Engineer: What is the target, and where does the nanobody sit on it?

Analyst: It is HypA, a nickel metallochaperone for hydrogenase maturation, from the Parcubacteria group. The site spans a helix and a beta strand. All structures and effects on binding here are computed, with no experimental measurement behind them.

Engineer: The target sequence is: MHDIHVANKVYKLVLEYAQKTGLKIVKKVEIDLGSITEHGANISAENLEFNLKMLGRDFFPDDVQINISKVTGSDWKLVSISGD

The starting nanobody is: QVQLVESGGGLVQAGGSLRLSCAASGFTISGLDVWWYRQAPGKEREWVAAIIGRRNSTWYADSVKGRFTISRDNAKNTVYLQMNSLKPEDTAVYYCNVLERLTPNIIRFYWGQGTQVTVSA

Structure prediction before any mutation:
Amino acid sequence: MHDIHVANKVYKLVLEYAQKTGLKIVKKVEIDLGSITEHGANISAENLEFNLKMLGRDFFPDDVQINISKVTGSDWKLVSISGD
Amino acid sequence: QVQLVESGGGLVQAGGSLRLSCAASGFTISGLDVWWYRQAPGKEREWVAAIIGRRNSTWYADSVKGRFTISRDNAKNTVYLQMNSLKPEDTAVYYCNVLERLTPNIIRFYWGQGTQVTVSA
Repeated sequence: MHDIHVANKVYKLVLEYAQKTGLKIVKKVEIDLGSITEHGANISAENLEFNLKMLGRDFFPDDVQINISKVTGSDWKLVSISGD
Repeated sequence: QVQLVESGGGLVQAGGSLRLSCAASGFTISGLDVWWYRQAPGKEREWVAAIIGRRNSTWYADSVKGRFTISRDNAKNTVYLQMNSLKPEDTAVYYCNVLERLTPNIIRFYWGQGTQVTVSA
């Protein structure tokens, strides 16, 4: 199975801020992803998106947009969320 | 260039005080929601304090009420966390985070890199 440590941290953050900002439905999530190595391999944007959709399958709508931009550096950032 | 920079951390003895700063550049922090979080080694991130909106409404976690004060200086584009009566359990990396509502439906986030606070017995 895929390593989901980063995905879990991102998902928890999306949940927290959706609640705090009053978004009832999160339709889009924008993330900057640097070069993060877990167990000797870089986390790909595709794996992060897959894991976020799996973690949030009871939360996100079926057509959620998870946009991940590869950036320089060695960390990740939640850039924005949007919805209703 | 858009940046949030935390500063003011350090080593302090129990009972002491520190003032953390969260300085914004490349965007205006006035009127935005600003949150302080902390994370100790091996622990989950925990919310500490917030200053919300143009009215500067302040909120605090129970563990810091009466000891910590959040404030905003719009002229300096900076939010402060004054930490008094520090305890060893306040030891953590402290992060500030800014939320900007671009529209009612779109939330943008700005993140700092954190500043270390160490409280010795």

Numbering runs sequentially along each chain, without an antibody scheme. For the first variant, does Leu99Gly send binding up, down or leave it flat?

Analyst: Far down, by prediction. The binder's Leu99, in CDR3, rests against Tyr17 on the target helix, and with glycine no reliable bound arrangement emerges. Removing the side chain probably strips away nonpolar cover that the aromatic ring needs. The starting design stays the running best.

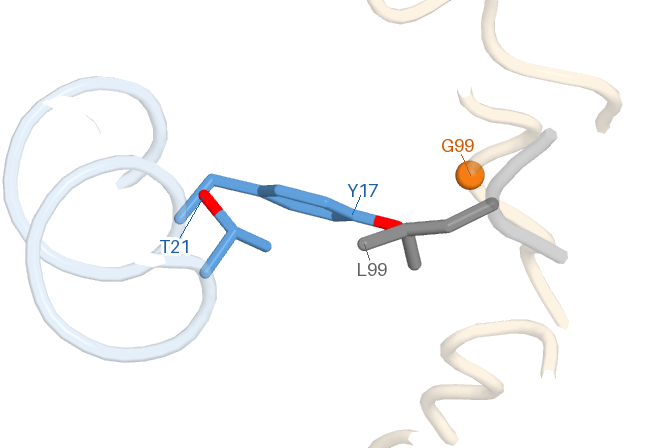
Leu99Gly near Tyr17 and Thr21, with the old side chain in gray, the new residue in orange and target residues in blue. Throughout, dashed lines are the polar contacts of just the one model drawn; a bond that most other predictions lack is treated as absent in the text.

Engineer: Does Trp35Phe/Asn97Val/Asn105Tyr enhance affinity over the running best?

Analyst: No, predicted affinity is greatly diminished, and the binder's placement becomes uncertain. Originally, Trp35 in CDR1 lies against target Lys20, while in CDR3 Asn97 hydrogen-bonds to target Tyr17 and Asn105 pairs backbones with target Gly83. Valine cannot make that side-chain hydrogen bond, but any of these substitutions could be responsible.

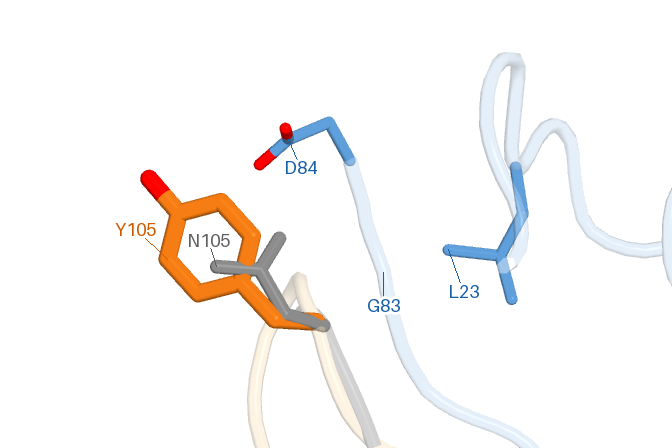
Asn105Tyr beside target Leu23, Gly83 and Asp84.

Engineer: Rank Leu99Thr/Arg101Ala/Phe109Tyr against the running best.

Analyst: The running best is predicted to bind far more strongly, and the variant has no dependable pose. In CDR3, Arg101 normally hydrogen-bonds to the backbone of target Thr21, which alanine's side chain cannot do. Phe109 nestles between the target's Tyr17 and its strand from Leu78 to Ile81. Tyrosine there and threonine at 99 both bring hydroxyls to nonpolar contacts, possibly adding to the cost.

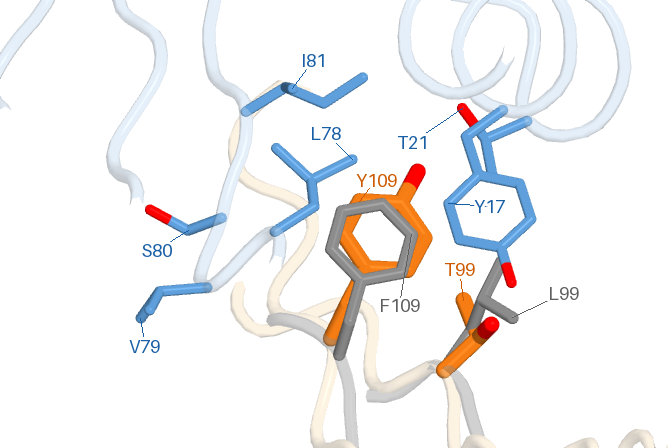
Phe109Tyr and Leu99Thr with target Tyr17, Thr21 and Leu78 through Ile81.

Engineer: Is the Leu99Pro/Phe109His version a better binder?

Analyst: No, it is expected to be much poorer, with no trustworthy complex. Both original side chains touch target Tyr17. Proline constrains the backbone and histidine is smaller and more polar than phenylalanine, so either could disturb that hydrophobic cluster.

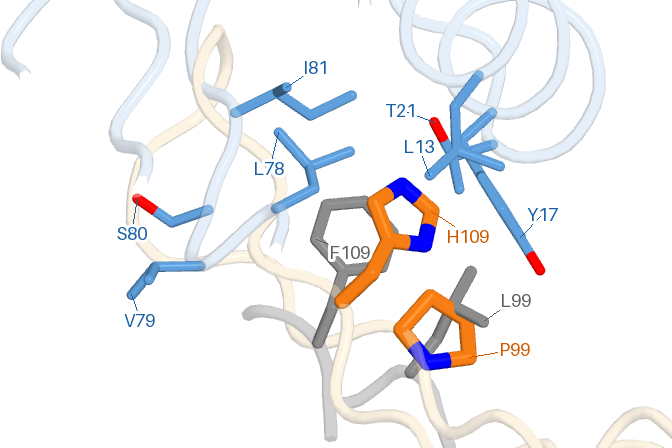
Phe109His and Leu99Pro laid onto the earlier design's pose, near target Leu13, Tyr17, Thr21 and Leu78 through Ile81.

Engineer: What happens to binding with Trp35Asn/Asn105Arg/Phe109Tyr?

Analyst: It is predicted to drop sharply, and the model cannot settle on a pose. Asparagine gives up the broad ring that lay against target Lys20, arginine adds length and charge beside target Gly83, and tyrosine again puts a hydroxyl between helix and strand. Their effects cannot be separated.

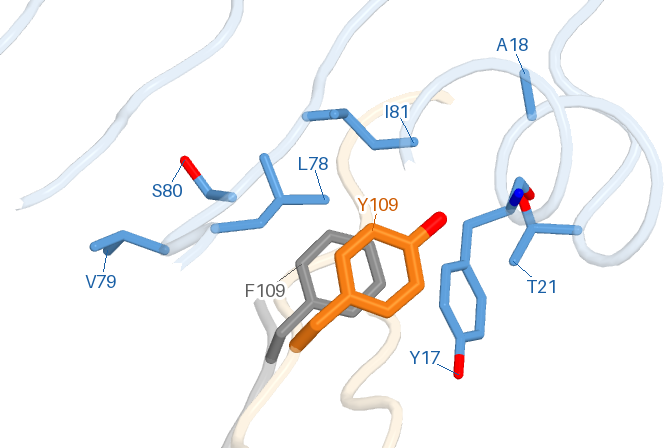
Phe109Tyr laid onto the earlier design's pose, among target Tyr17, Ala18, Thr21 and Leu78 through Ile81.

Engineer: Up, down or flat for Ile107Tyr?

Analyst: Down, in the prediction. Ile107 in CDR3 sits against the target's Thr21 and Ile81. Tyrosine keeps the backbone bond to Ile81 but loses the side-chain contact there, instead reaching target Leu23 and hydrogen-bonding to the backbone of Thr21. Meanwhile, binder Leu99 loses target Tyr17, and binder Arg101 loses its bond to Thr21. The larger ring seems to gain contacts at its neighbours' expense.

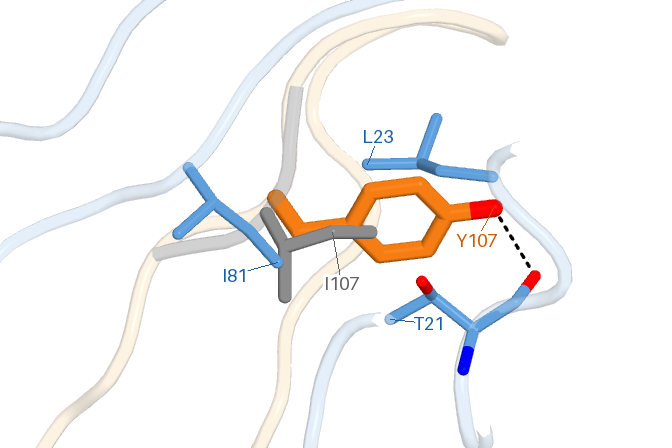
Ile107Tyr with target Thr21, Leu23 and Ile81.

Engineer: Does Pro104Arg/Asn105Gly/Ile106Thr show enhanced affinity?

Analyst: Yes, modelled affinity is enhanced, and this becomes the running best. In this stretch of CDR3, Pro104 only grazed target Leu23, and arginine only grazes target Gly83. Gly105 gives up asparagine's packing against Gly83 but keeps the backbone bond. Thr106 replaces a nonpolar contact with target Ser82 by a hydrogen bond. A hydroxyl plausibly suits serine better, though the credit belongs to the set.

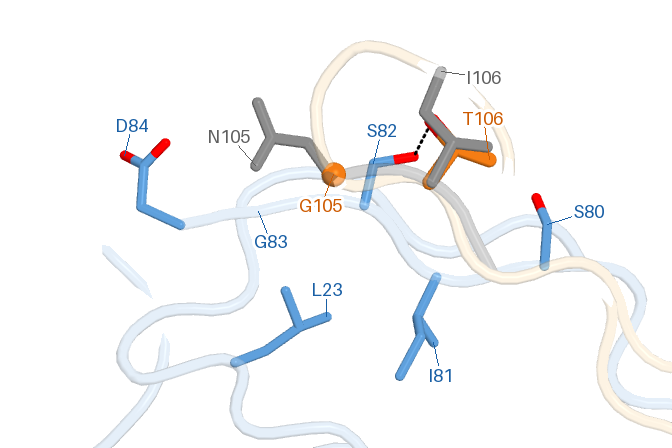
Asn105Gly and Ile106Thr near target Leu23 and Ser80 through Asp84.

Engineer: Which binds more strongly, Arg104Glu/Phe109Tyr or the running best?

Analyst: The running best, by a wide predicted margin, and the variant cannot be placed reliably. Glutamate reverses the charge of a residue that hardly meets the target. Phe109 is much more involved, so I suspect the tyrosine, which has accompanied such a collapse each time, although never alone.

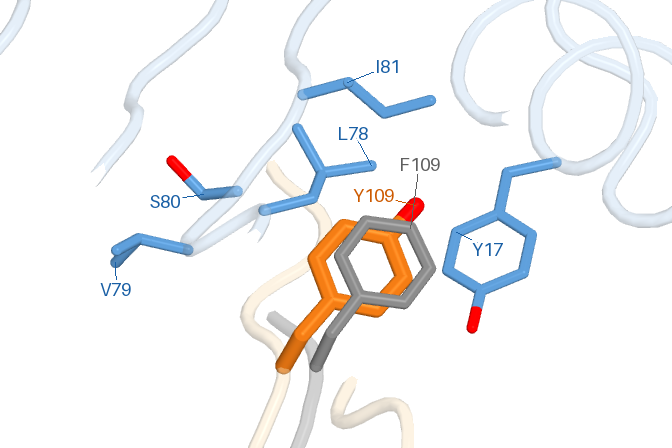
Phe109Tyr with target Tyr17 and Leu78 through Ile81.

Engineer: Does Leu99Phe/Phe109Met make a better binder?

Analyst: No, a much poorer one is predicted, without a credible bound structure. Both residues flanking target Tyr17 remain hydrophobic, but 99 grows and 109 trades a flat ring for a flexible chain. That suggests shape matters here as well as hydrophobicity.

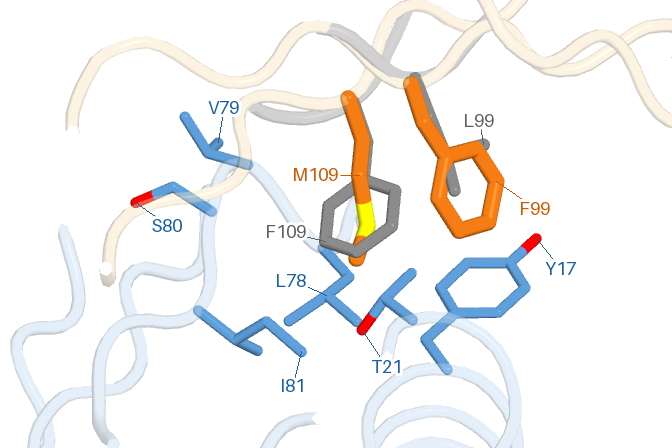
Phe109Met and Leu99Phe near target Tyr17, Thr21 and Leu78 through Ile81.

Engineer: What happens with Leu99Phe/Arg104Gly/Gly105Ala?

Analyst: Predicted binding goes down. Phe99 keeps target Tyr17 and also reaches target Thr21. Gly104 remains peripheral, while Ala105 keeps the backbone bond to target Gly83 and adds packing there. The binder's framework Arg45 even gains a hydrogen bond to Tyr17. These contacts do not explain the decline.

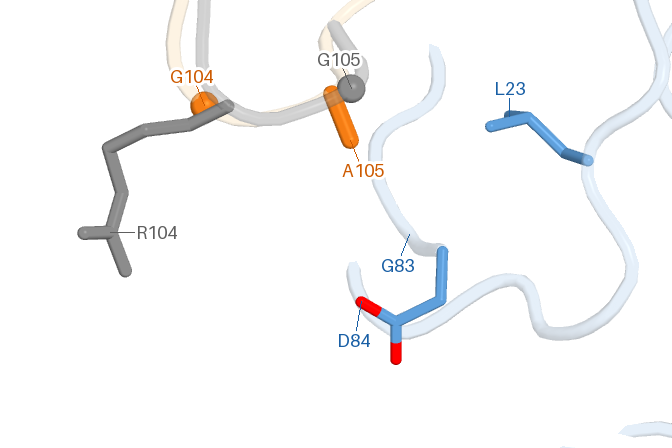
Gly105Ala and Arg104Gly near target Leu23, Gly83 and Asp84.

Engineer: Is binding up, down or flat with Gly105Asp/Arg108Asn?

Analyst: Steeply down, the model says, with no convincing pose. Gly105 was backbone-bonded to target Gly83, and Arg108 in CDR3 only brushed target Val79 and Ser80. The variant removes a positive charge and adds a negative one near target Asp84, so repulsion is a possible cause.

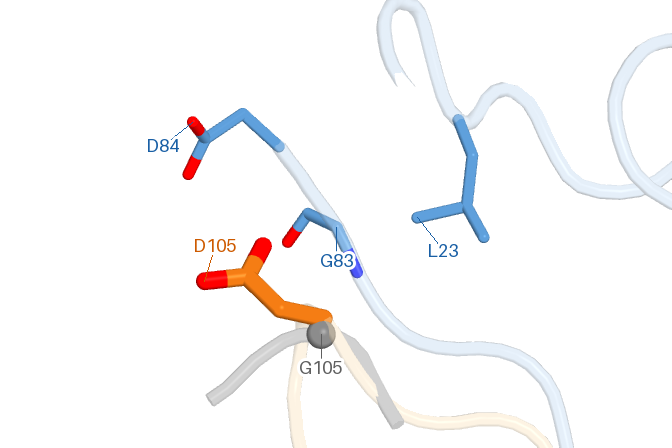
Gly105Asp beside target Leu23, Gly83 and Asp84.

Engineer: Is affinity enhanced by Asp33Glu/Arg108His?

Analyst: Yes, it is predicted to be, and both substitutions join the running best. Position 33 in CDR1 has no consistent target contact either way. His108 turns a glancing touch into a hydrogen bond with the backbone of target Val79. Binder Arg45 gains a bond to target Tyr17, and binder Ile107 shifts its packing from target Ile81 to Leu23. Histidine may secure the strand pairing, but its effect is not isolated.

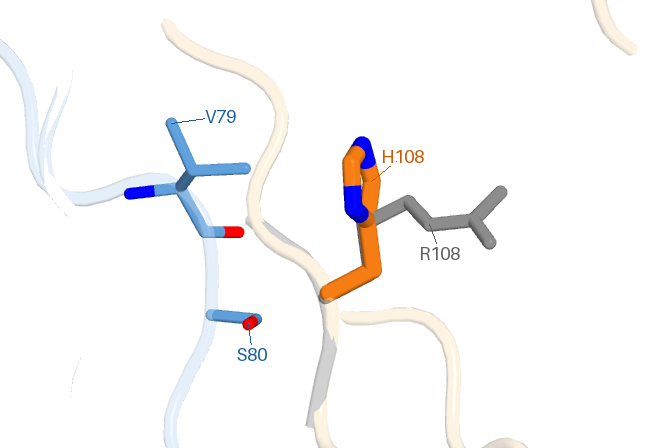
Arg108His with target Val79 and Ser80.

Engineer: How does Leu99Val/Ile107Val rank against the running best?

Analyst: The running best appears far stronger in the prediction. Val99 still touches target Tyr17. Val107 retains target Thr21 and the backbone bond to Ile81 but no longer reaches Leu23, and binder Arg45 loses its bond to Tyr17. Each side chain is a carbon smaller, so together they probably leave the interface underfilled.

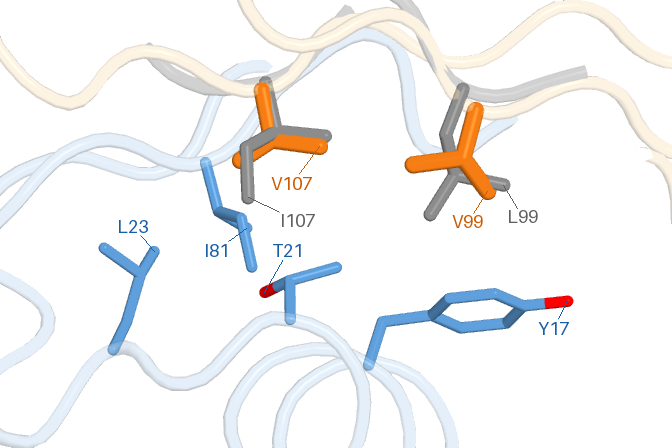
Ile107Val and Leu99Val with target Tyr17, Thr21, Leu23 and Ile81.

Engineer: Is the Asn97Asp version a better binder?

Analyst: Yes, it is predicted to be better and becomes the running best. Like asparagine, aspartate lies against target Tyr17 and hydrogen-bonds to it. The binder's framework Trp111 gains packing with target Leu78, while its Arg45 loses both a salt bridge to target Glu16 and the bond to Tyr17. A carboxylate may accept tyrosine's hydroxyl hydrogen more strongly at almost the same size.

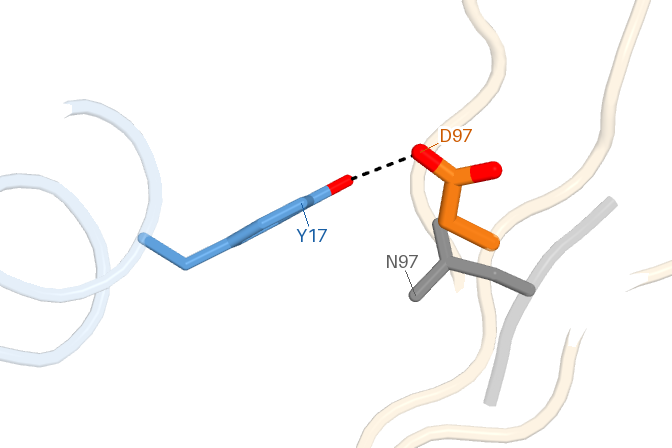
Asn97Asp with target Tyr17.

Engineer: What does Phe109His alone do to binding?

Analyst: It likely falls a long way, as the model finds no stable placement. Phe109 contacts the target's Tyr17, Leu78, Ser80 and Ile81 and pairs backbones with Val79. Histidine could in principle make the same backbone bond, so the likely problem is a smaller, polar ring in a largely hydrophobic space.

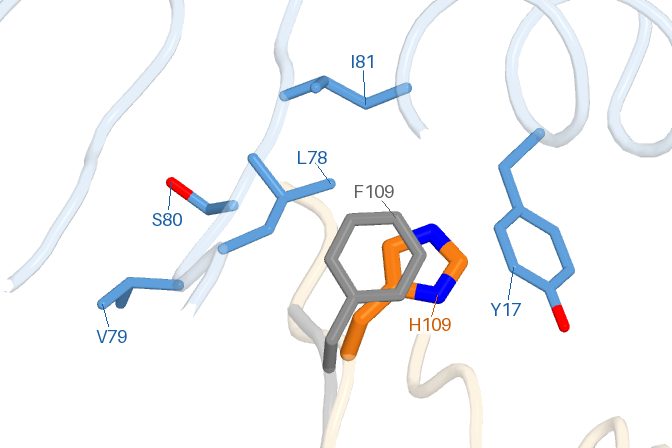
Phe109His laid onto the earlier design's pose, with target Tyr17 and Leu78 through Ile81.

Engineer: Up, down or flat for Leu99Phe/Thr106Ile?

Analyst: Far down, as computed. Phe99 again touches target Tyr17 and Thr21, while Ile106 exchanges the hydrogen bond to target Ser82 for simple contact. The binder's framework Tyr37 gains a bond to target Lys20, but its Trp35 loses contact with Tyr17. The lost polar bond and crowding at 99 are both plausible causes.

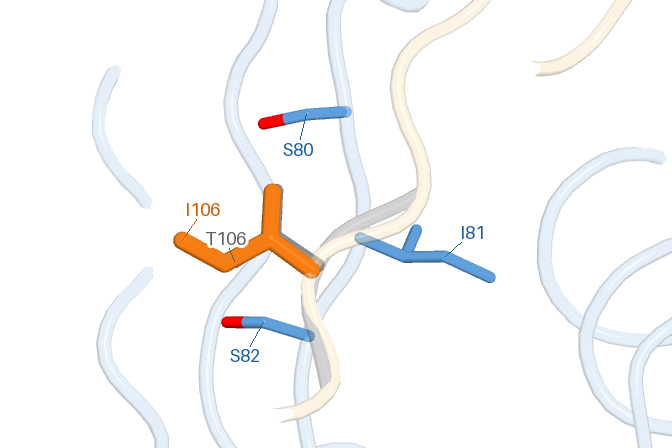
Thr106Ile with target Ser80, Ile81 and Ser82.

Engineer: Does Asp97Trp/Leu99Gln/Arg101Tyr enhance affinity?

Analyst: No, expected affinity is severely diminished, and the pose is unresolved. Tryptophan replaces target Tyr17's small hydrogen-bonding partner with a bulky ring, glutamine makes its nonpolar neighbour polar, and tyrosine removes the arginine that bonded to target Thr21. Any of these could undo the fit along the helix.

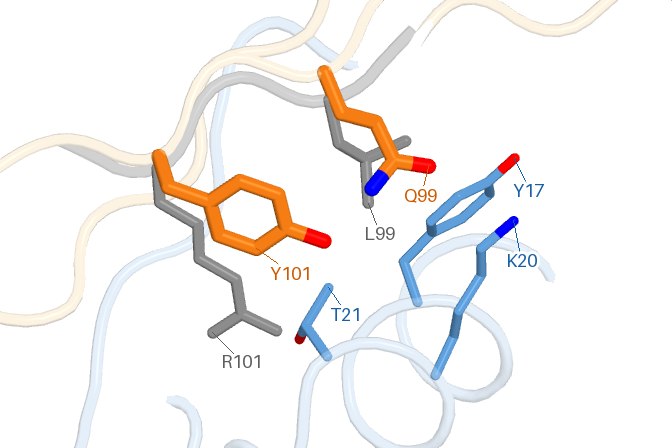
Arg101Tyr and Leu99Gln near target Tyr17, Lys20 and Thr21.

Engineer: Rank Thr106Gln against the running best.

Analyst: Their predicted binding looks equivalent, so threonine stays. Glutamine gives up the hydrogen bond to target Ser82, bonds instead to target Glu30 and Ser80, and lies against Ser80. This polar patch seems to offer interchangeable partners.

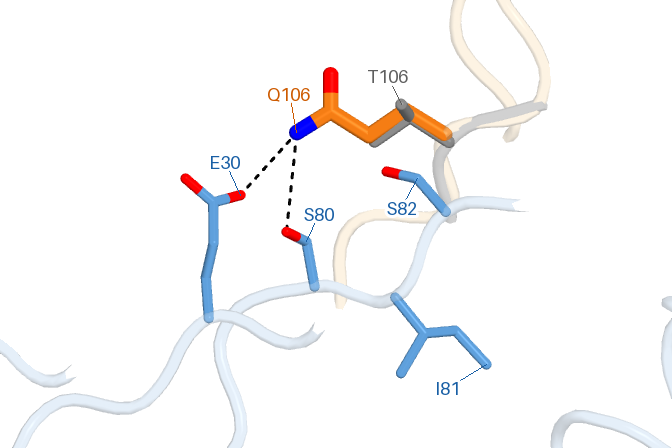
Thr106Gln with target Glu30, Ser80, Ile81 and Ser82.

Engineer: Which design is best overall?

Analyst: The one carrying Asp33Glu/Asn97Asp/Pro104Arg/Asn105Gly/Ile106Thr/Arg108His. It is predicted to bind far better than the start, with a confidently modelled interface.

Its sequence is: QVQLVESGGGLVQAGGSLRLSCAASGFTISGLEVWWYRQAPGKEREWVAAIIGRRNSTWYADSVKGRFTISRDNAKNTVYLQMNSLKPEDTAVYYCDVLERLTRGTIHFYWGQGTQVTVSA

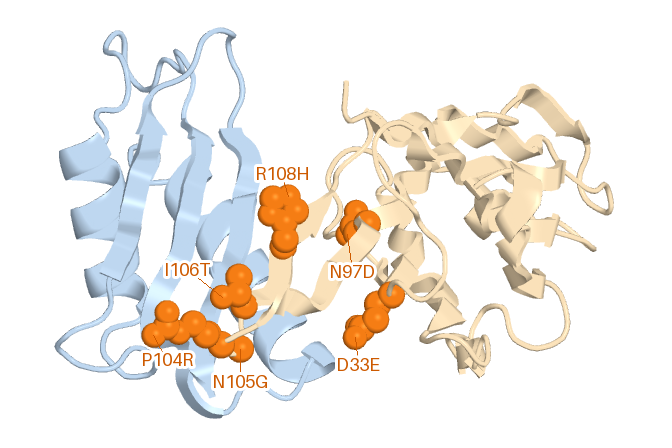
The whole final complex, with the target in pale blue, the binder in pale orange and side chains that differ from the start as orange spheres.

Engineer: What does this target want from a binder?

Analyst: The predictions favor close-fitting cover around target Tyr17: leucine at binder position 99, phenylalanine at 109 and aspartate at 97 for the hydrogen bond. The binder's Trp35, Tyr37, Arg101 and Trp111 also contact the helix, and its framework Glu44 forms a salt bridge with target Lys12, though none of these is varied alone.

Along the strand, they favor backbone pairing of binder 105, 107 and 109 with target Gly83, Ile81 and Val79. The preferred side chains are isoleucine at 107 and a polar one, threonine or glutamine, at 106. Arg104, Gly105, His108 and Glu33 have support only in combination.

The clearest things to avoid are glycine at 99, histidine at 109 and tyrosine at 107. Every other replacement at 99 or 109 also comes with poorer predicted binding, though always alongside further substitutions. Added contacts alone are a weak guide, and the predictions favor keeping that hydrophobic core while refining the polar contacts around it.